Interviewer: The target is a bacterial PadR-like family transcriptional regulator, with this sequence: MAHSIADPPTQPLTESTFCILAALSEPRHGYAVMQWVAEATAGRVKLGPGTLYGALTGLQDKGLIVPAGEREEGAERRKVYALTERGRSALTAEVARLDGLHALGLRALETLGGGR

The starting nanobody, numbered sequentially along its chain, is: QVQLQESGGGLVQPGGSLRLSCAASGDNFEIVAGGWYRQAPGHQRELVAVKIGERIILYTESVKGRFTISRDNARKMVYLQMNSLKPEDTAVYYCNALPGDLDAPGWVVYDYWGQGTQVTVSS

Co-folded model of the target and the binder:
């Protein structure tokens, strides 16, 4: 009953969603998430404000993040977010999936490199 | 349905060692991430060590070089070898496991928790 009610809710994470969850390994407000992701990916992943707001709202609706207080930044009060336990689990599951794909890829490359 | 049972906690002198074990029971699953968290009185539960997939191992900084996580997939066991224990390692240690169902890709990401085992390192 309780277990079977939990729909299989997730596809593999998009790269943007993965990066947002990773940035929220420490509580951060949205602008800090954008900055963190850009720095952590050397600019490969860039989040616009509209895209970020939509993603944060969706992640909160799915129970993967929650508000974790507010922080004053100059003249503004900014909502801070943090991962929930479900958010940590989703990030962990994606890391495990990527690890499996990485191992698969290495095996394929070894086959190609074996002088075939 | 997965259930986790920890064992191996206890009272130990500083500098001593303990080995925690976590037995996962249930059918038709594999452990895709298994780990240990701890909670001291007045603190939030914190990661100690986790093994993710086949190769990724993470430790919190304060235990690196002293603790070793391992996993036996065939027996569905997760272990934590704790050496050179310090009073600040005193906490309830919880096993955590994220199961995967080989027949149900995109399965819901619920992890499971054990009941906890007390580790006390008296100064």
């Amino acid at each position: 009953m309780a277990h079977s009610i939990a729909d299989p809710p997730t596809q593999p994470l998009t790269e943007s969603t993965f990066c947002i969850l990773a940035a929220l390994s420490e509580p951060r407000h949205g602008y800090a998430v954008m900055q963190w992701v850009a720095e952590a990916t050397a600019g490969r992943v860039k989040l616009g404000p509209g895209t970020l707001y939509g993603a944060l709202t969706g992640l909160q609706d799915k129970g993967l993040i929650v508000p974790a207080g507010e922080r004053e930044e100059g003249a503004e009060r900014r909502k801070v977010y943090a991962l929930t336990e479900r958010g940590r689990s989703a990030l962990t599951a994606e890391v495990a999936r990527l690890d499996g794909l990485h191992a698969l890829g290495l095996r394929a490359l070894e086959t190609l490199g074996g002088g075939r | 349905q997965v259930q986790l049972q920890e064992s191996g906690g206890g009272l130990v002198q500083p500098g001593g060692s303990l080995r925690l074990s976590c037995a996962a029971s249930g059918d038709n699953f594999e452990i895709v991430a298994g780990g240990w968290y701890r909670q001291a009185p007045g603190h939030q539960r914190e990661l100690v060590a986790v093994k993710i997939g086949e190769r990724i191992i993470l430790y919190t900084e304060s235990v690196k070089g002293r603790f070793t996580i391992s996993r036996d997939n065939a027996r569905k066991m997760v272990y934590l070898q704790m050496n050179s224990l310090k009073p600040e390692d005193t906490a309830v240690y919880y096993c955590n496991a994220l199961p995967g169902d080989l027949d149900a890709p995109g399965w819901v990401v619920y992890d499971y928790w054990g009941q906890g085992t007390q580790v006390t390192v008296s100064s």

Designer: All structures and binding changes here are computed predictions, not laboratory measurements.

Interviewer: What happens with R55->Q/L98->W in the binder?

Designer: Predicted binding is weaker. CDR2 loses a positive charge and CDR3 gains a bulky ring, but neither this variant nor the starting sequence docks convincingly, so contacts cannot explain why.

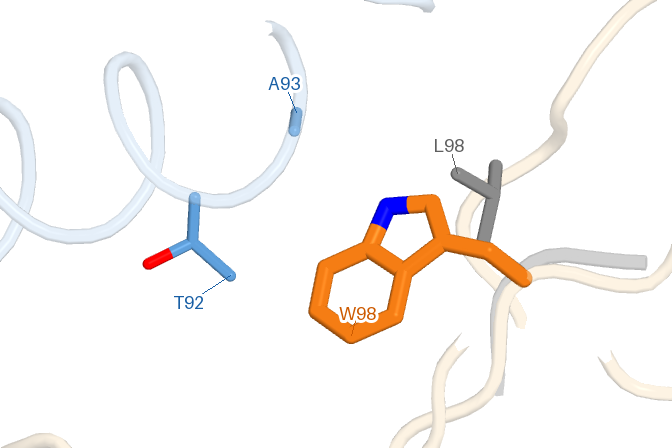
L98->W near target T92 and A93, with the old binder laid onto the new pose; close-ups show old side chains gray, new ones orange and target residues blue. The close-ups each come from a single predicted structure, whose polar contacts are dashed; the text goes by what most predictions agree on, which may be fewer bonds.

Interviewer: And G100->E/W107->Y?

Designer: The pair is predicted to be neutral. Adding an acid and shrinking an aromatic ring in CDR3 leaves the placement uncertain, and neither mutation is kept.

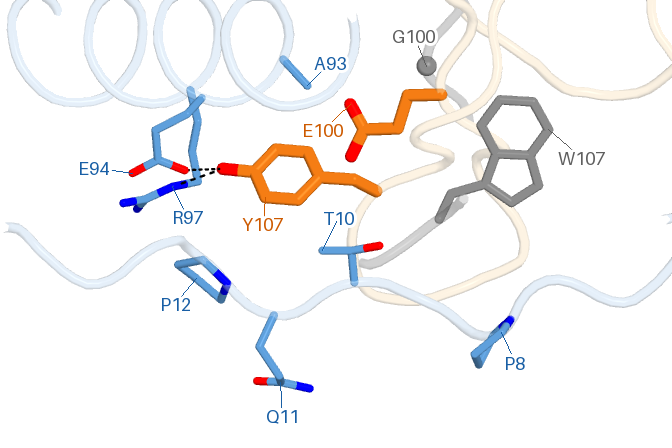
G100->E/W107->Y with target P8, T10, Q11, P12, A93, E94 and R97.

Interviewer: How does N96->D/Y110->F fare?

Designer: It is predicted to diminish binding. CDR3 gains a negative charge and loses a hydroxyl, with no reliable pose to show which matters.

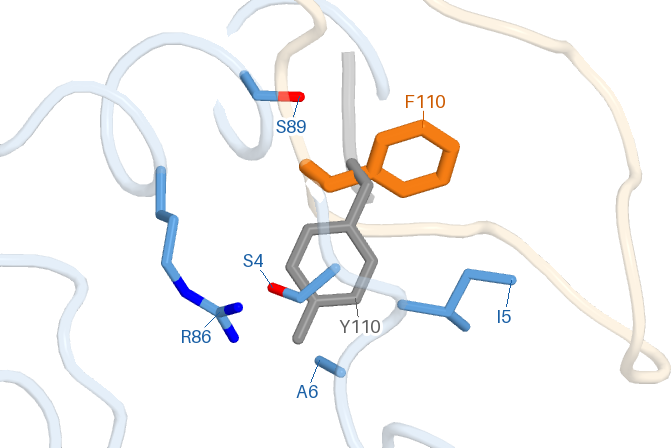
Y110->F with target S4, I5, A6, R86 and S89.

Interviewer: What about Y110->S/Y112->F?

Designer: Predicted binding is essentially unchanged. One CDR3 tyrosine loses its ring and the other its hydroxyl, and docking remains unresolved. The starting sequence is still the parent sequence.

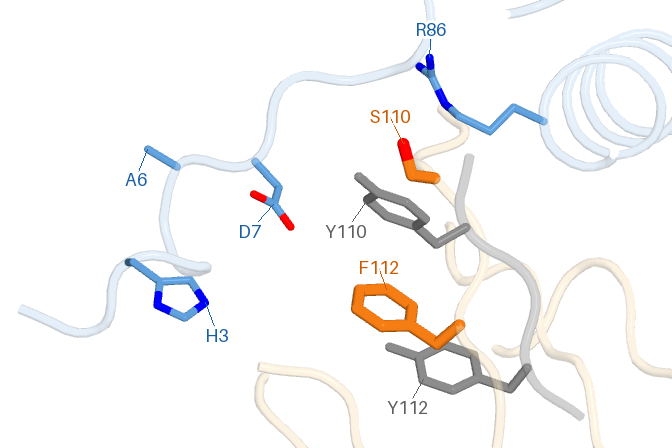
Y110->S/Y112->F with target H3, A6, D7 and R86.

Interviewer: What does E30->R/P99->V do?

Designer: It is predicted to boost binding, and this variant becomes the parent sequence. A defined pose appears, although neither R30 in CDR1 nor V99 in CDR3 touches the target consistently. Reversing the charge or removing proline's backbone constraint may help indirectly.

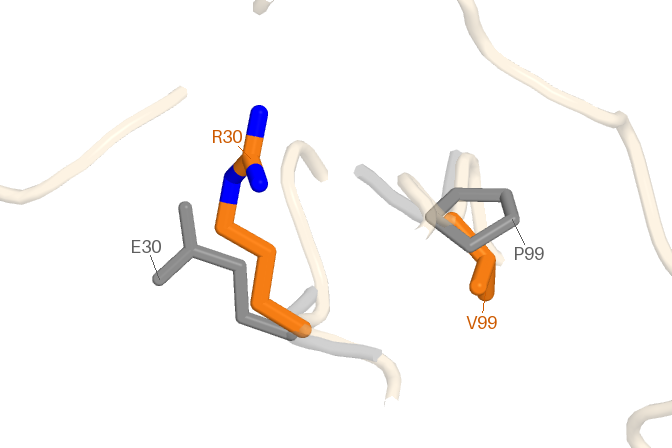
E30->R/P99->V, with no target residue close enough to be drawn.

Interviewer: And G100->E/D111->S on that background?

Designer: Predicted binding is much stronger, and both CDR3 mutations carry forward. Binder D111 forms a salt bridge with target R88 but also sits near the like charge of target E85. Neutral S111 only brushes target I5, A6, D7 and S89, so relieving repulsion may outweigh losing the bridge. Position 100 makes no lasting contact either way, though an indirect role is possible.

The pose also shifts. Binder V32 now rests on target A96, binder V108 meets target P9, and the binder's E54 backbone hydrogen-bonds to target D99. Binder W107 gives up its contacts with target P9 and T10.

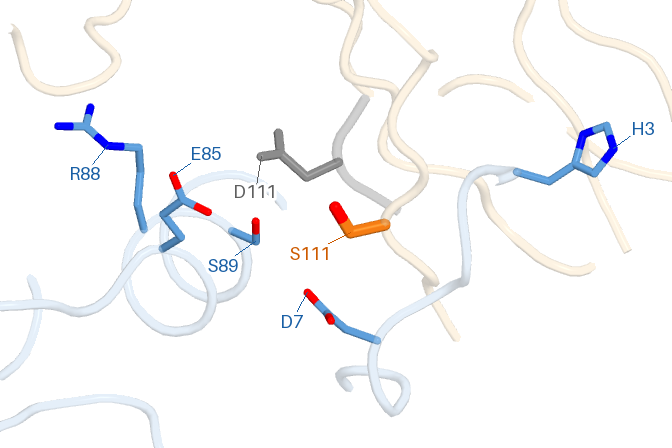
D111->S with target H3, D7, E85, R88 and S89.

Interviewer: What comes of V32->Q/L98->F?

Designer: This is expected to be a much weaker binder, with no dependable pose. In the parent sequence, V32 in CDR1 lies against target A96, and L98 against S89, T92 and A93 of the same helix. A polar amide and a larger ring may both suit that surface of small side chains poorly.

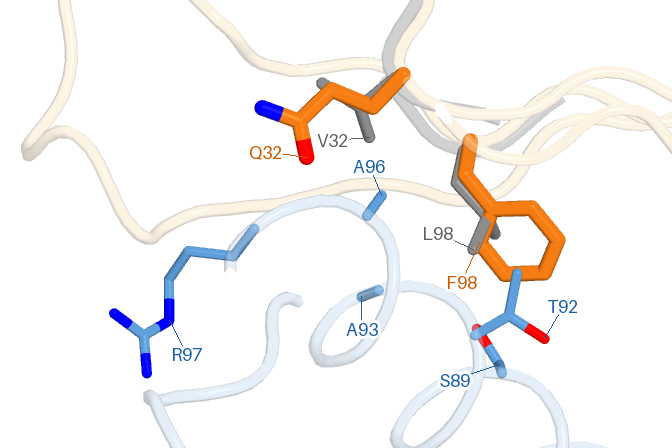
V32->Q/L98->F with target S89, T92, A93, A96 and R97.

Interviewer: How about I52->F/S111->E?

Designer: The pair is predicted to be strongly deleterious, and the docking becomes uncertain. Binder I52 in CDR2 fits against target T92, V95 and A96, where phenylalanine may be too bulky. Glutamate also returns a negative charge to binder position 111, possibly reviving the repulsion.

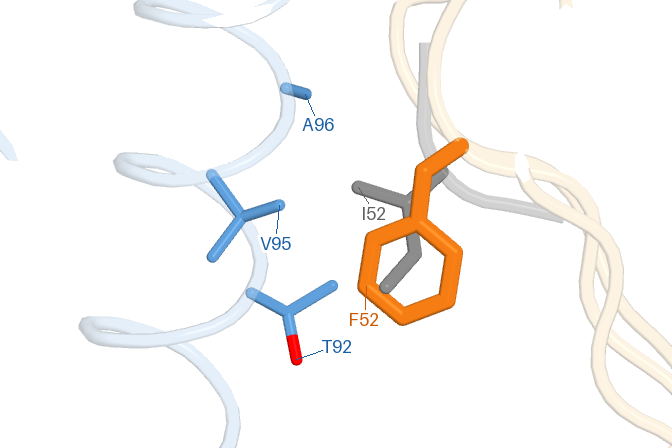
I52->F with target T92, V95 and A96.

Interviewer: And V109->M/Y112->W?

Designer: It is predicted to bind far more weakly, though the local contacts survive. Like valine, binder M109 pairs its backbone with target T10 and touches A93, while binder W112 keeps target A6 and adds S4. Elsewhere, binder W107 and S111 gain packing, but the links from binder R45, E54 and L98 to target E85, D99 and S89, respectively, disappear. Larger CDR3 residues may unsettle the fit along the helix.

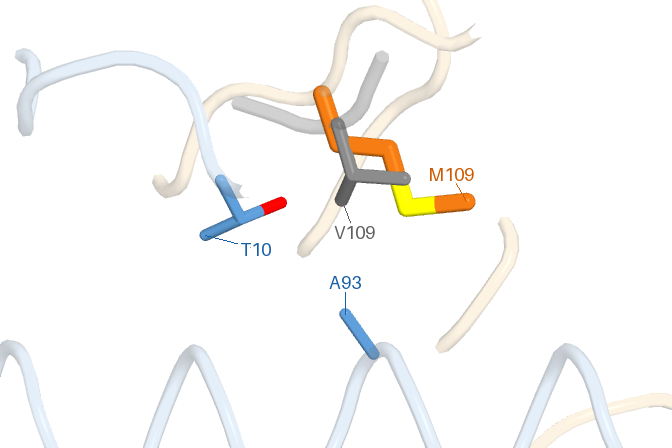
V109->M with target T10 and A93.

Interviewer: What is the result of R55->H/P105->E?

Designer: The variant is predicted to bind more tightly and becomes the parent sequence. Binder R55 forms a salt bridge with target D99, whereas H55 hydrogen-bonds to it and packs against it, perhaps a snugger fit. Position 105 in CDR3 has no persistent contact before or after, but the two effects cannot be separated. Binder W107 gains packing on target A96. At target E85, binder framework residue W113 adds a hydrogen bond and packing, while binder R45 loses its salt bridge.

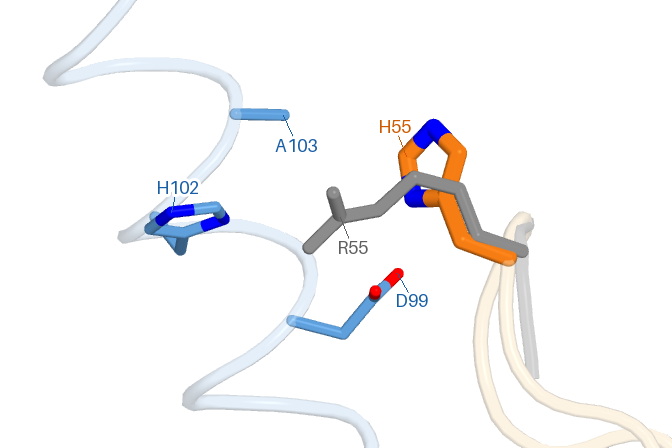
R55->H with target D99, H102 and A103.

Interviewer: What does G53->K/Y110->L give?

Designer: Much weaker predicted binding. Binder G53 in CDR2 only grazes target A96 and D99, while lysine packs on both and makes a salt bridge with D99. Binder R45 also regains target E85. However, binder E54 and H55 lose their hold on target D99, so lysine may displace a better arrangement. Binder L110 still touches target P9, though losing the ring could cost something too.

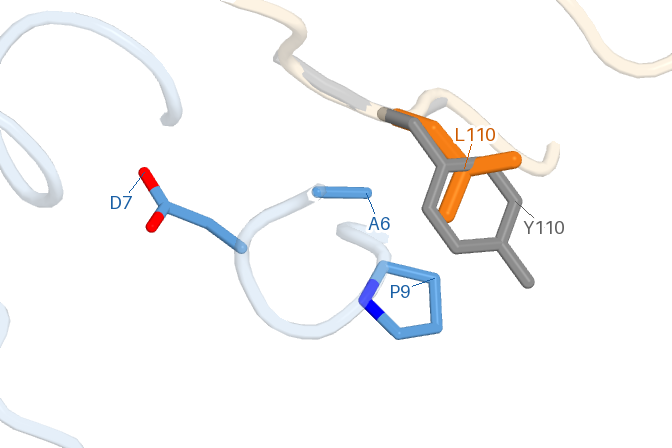
Y110->L with target A6, D7 and P9.

Interviewer: And V32->F/G53->L?

Designer: These are predicted to diminish binding sharply, and no trustworthy pose remains. Both original binder residues lie by target A96, so enlarging them together may crowd the helix.

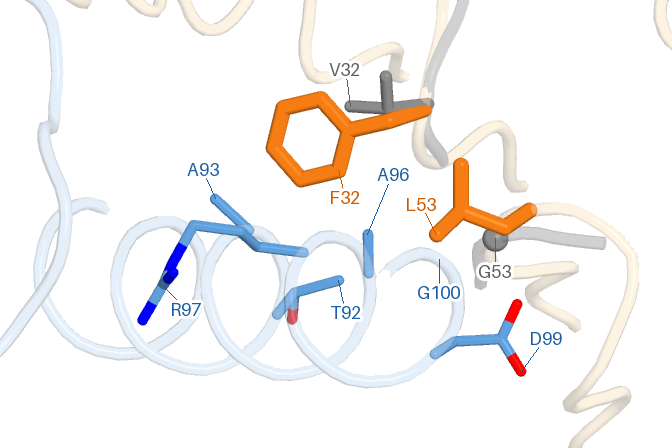
V32->F/G53->L, laid onto the earlier design's pose, with target T92, A93, A96, R97, D99 and G100.

Interviewer: How does I56->F/Y112->D turn out?

Designer: Predicted binding is far weaker, and the binder has no clear placement. Its I56 in CDR2 normally rests against target D99, and its Y112 against target H3. A ring might crowd the first site, while aspartate removes aromatic surface from the second. Either could be responsible.

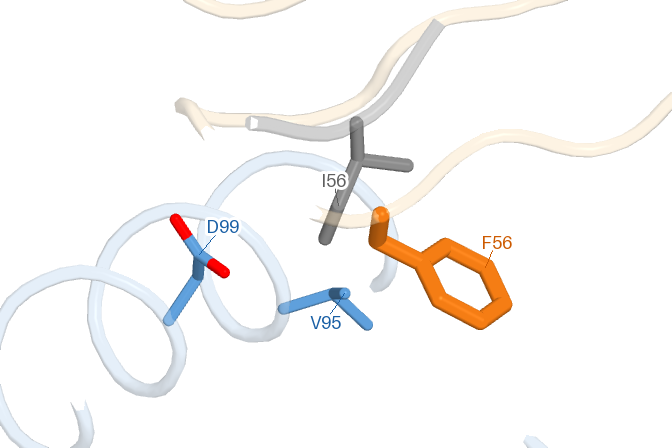
I56->F with target V95 and D99.

Interviewer: What about G53->F/L98->A?

Designer: That is expected to be a far weaker binder, again without a settled pose. Phenylalanine adds bulk where glycine skims target A96 and D99, and alanine removes most of the side chain covering target S89, T92 and A93.

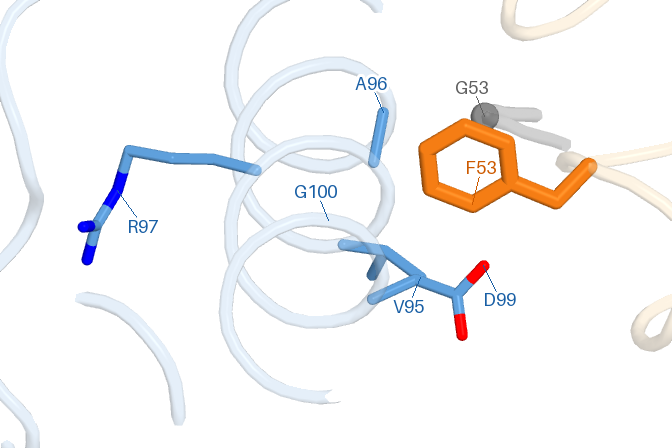
G53->F with target V95, A96, R97, D99 and G100.

Interviewer: And G53->S/L98->G?

Designer: The combination is predicted to be highly deleterious. Binder S53 just reaches target D99, and G98 loses leucine's packing on the helix. The pose shifts, with binder Q3 and L4 picking up target H3 and S4 while binder E54 and H55 let go of target D99. Leucine may be an anchor, although serine could also disturb CDR2.

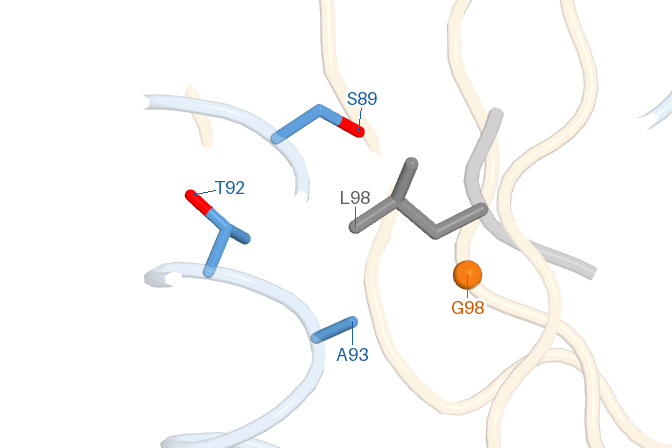
L98->G with target S89, T92 and A93.

Interviewer: What happens with I52->Q/S111->Y?

Designer: It is predicted to bind much more weakly, with no convincing docking. Glutamine puts a polar group where isoleucine covers target T92, V95 and A96. Tyrosine needs much more room than serine, which lightly touches target H3 and S89. Both are plausible causes.

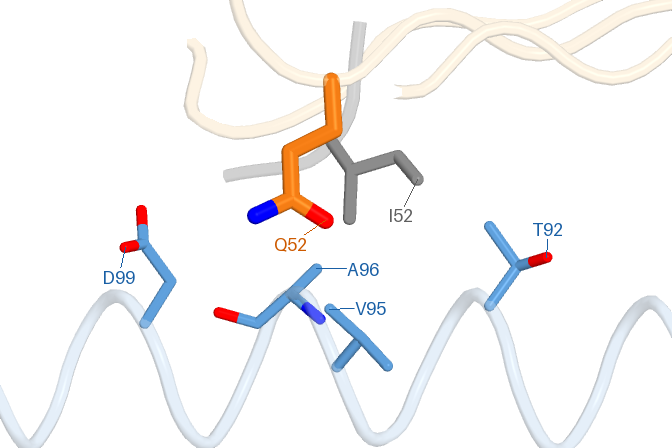
I52->Q with target T92, V95, A96 and D99.

Interviewer: And L98->F/V108->L?

Designer: Predicted binding is much weaker. Binder F98 keeps target S89 and T92 but loses A93, while binder L108 keeps target P9 and adds Q11. Binder W107 comes off target A96, and binder W113 stops packing on target E85. The extra bulk may push CDR3 out of its close fit.

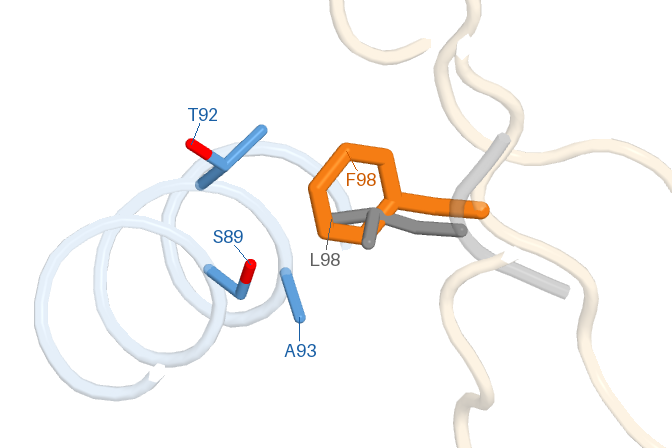
L98->F with target S89, T92 and A93.

Interviewer: Which design is best overall?

Designer: The one carrying E30->R/R55->H/P99->V/G100->E/P105->E/D111->S. It has a confidently modelled interface and is predicted to bind far more tightly than the starting nanobody. Its sequence is: QVQLQESGGGLVQPGGSLRLSCAASGDNFRIVAGGWYRQAPGHQRELVAVKIGEHIILYTESVKGRFTISRDNARKMVYLQMNSLKPEDTAVYYCNALVEDLDAEGWVVYSYWGQGTQVTVSS

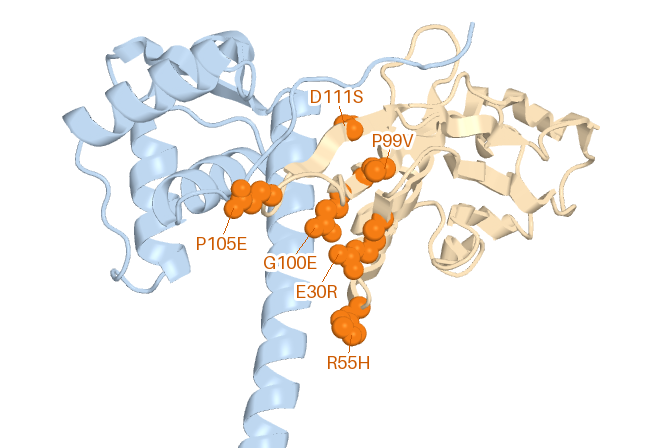
The final complex, with the target pale blue, the binder pale orange and side chains that differ from the start as orange spheres.

Interviewer: So what does this target want from a binder?

Designer: The predictions favor medium-sized aliphatic side chains, binder V32, I52 and L98, against the target helix from S89 to A96. At target D99, they favor hydrogen bonds from the binder's E54 backbone and H55, with I56 packing alongside and glycine at 53. Toward the helix's other end, the binder's framework aromatics Y37 and W113 hydrogen-bond to and pack against target R88 and E85, respectively, and a small neutral residue is preferred at binder position 111.

The target's N-terminal loop is held by CDR3. Binder V109 pairs its backbone with target T10, binder V108 and Y110 cover target P9, and binder Y112 meets target H3. Binder W107 spans from target Q11 and P12 to A96 and R97.

Because the mutations come in pairs, individual preferences remain inferences. Still, the predictions argue against bulky or polar replacements at binder positions 32 and 52, enlarging or trimming L98, any added side chain at 53, and acidic or large residues at 111. They favor a close fit along the helix over a new salt bridge that costs the neighboring hydrogen bonds.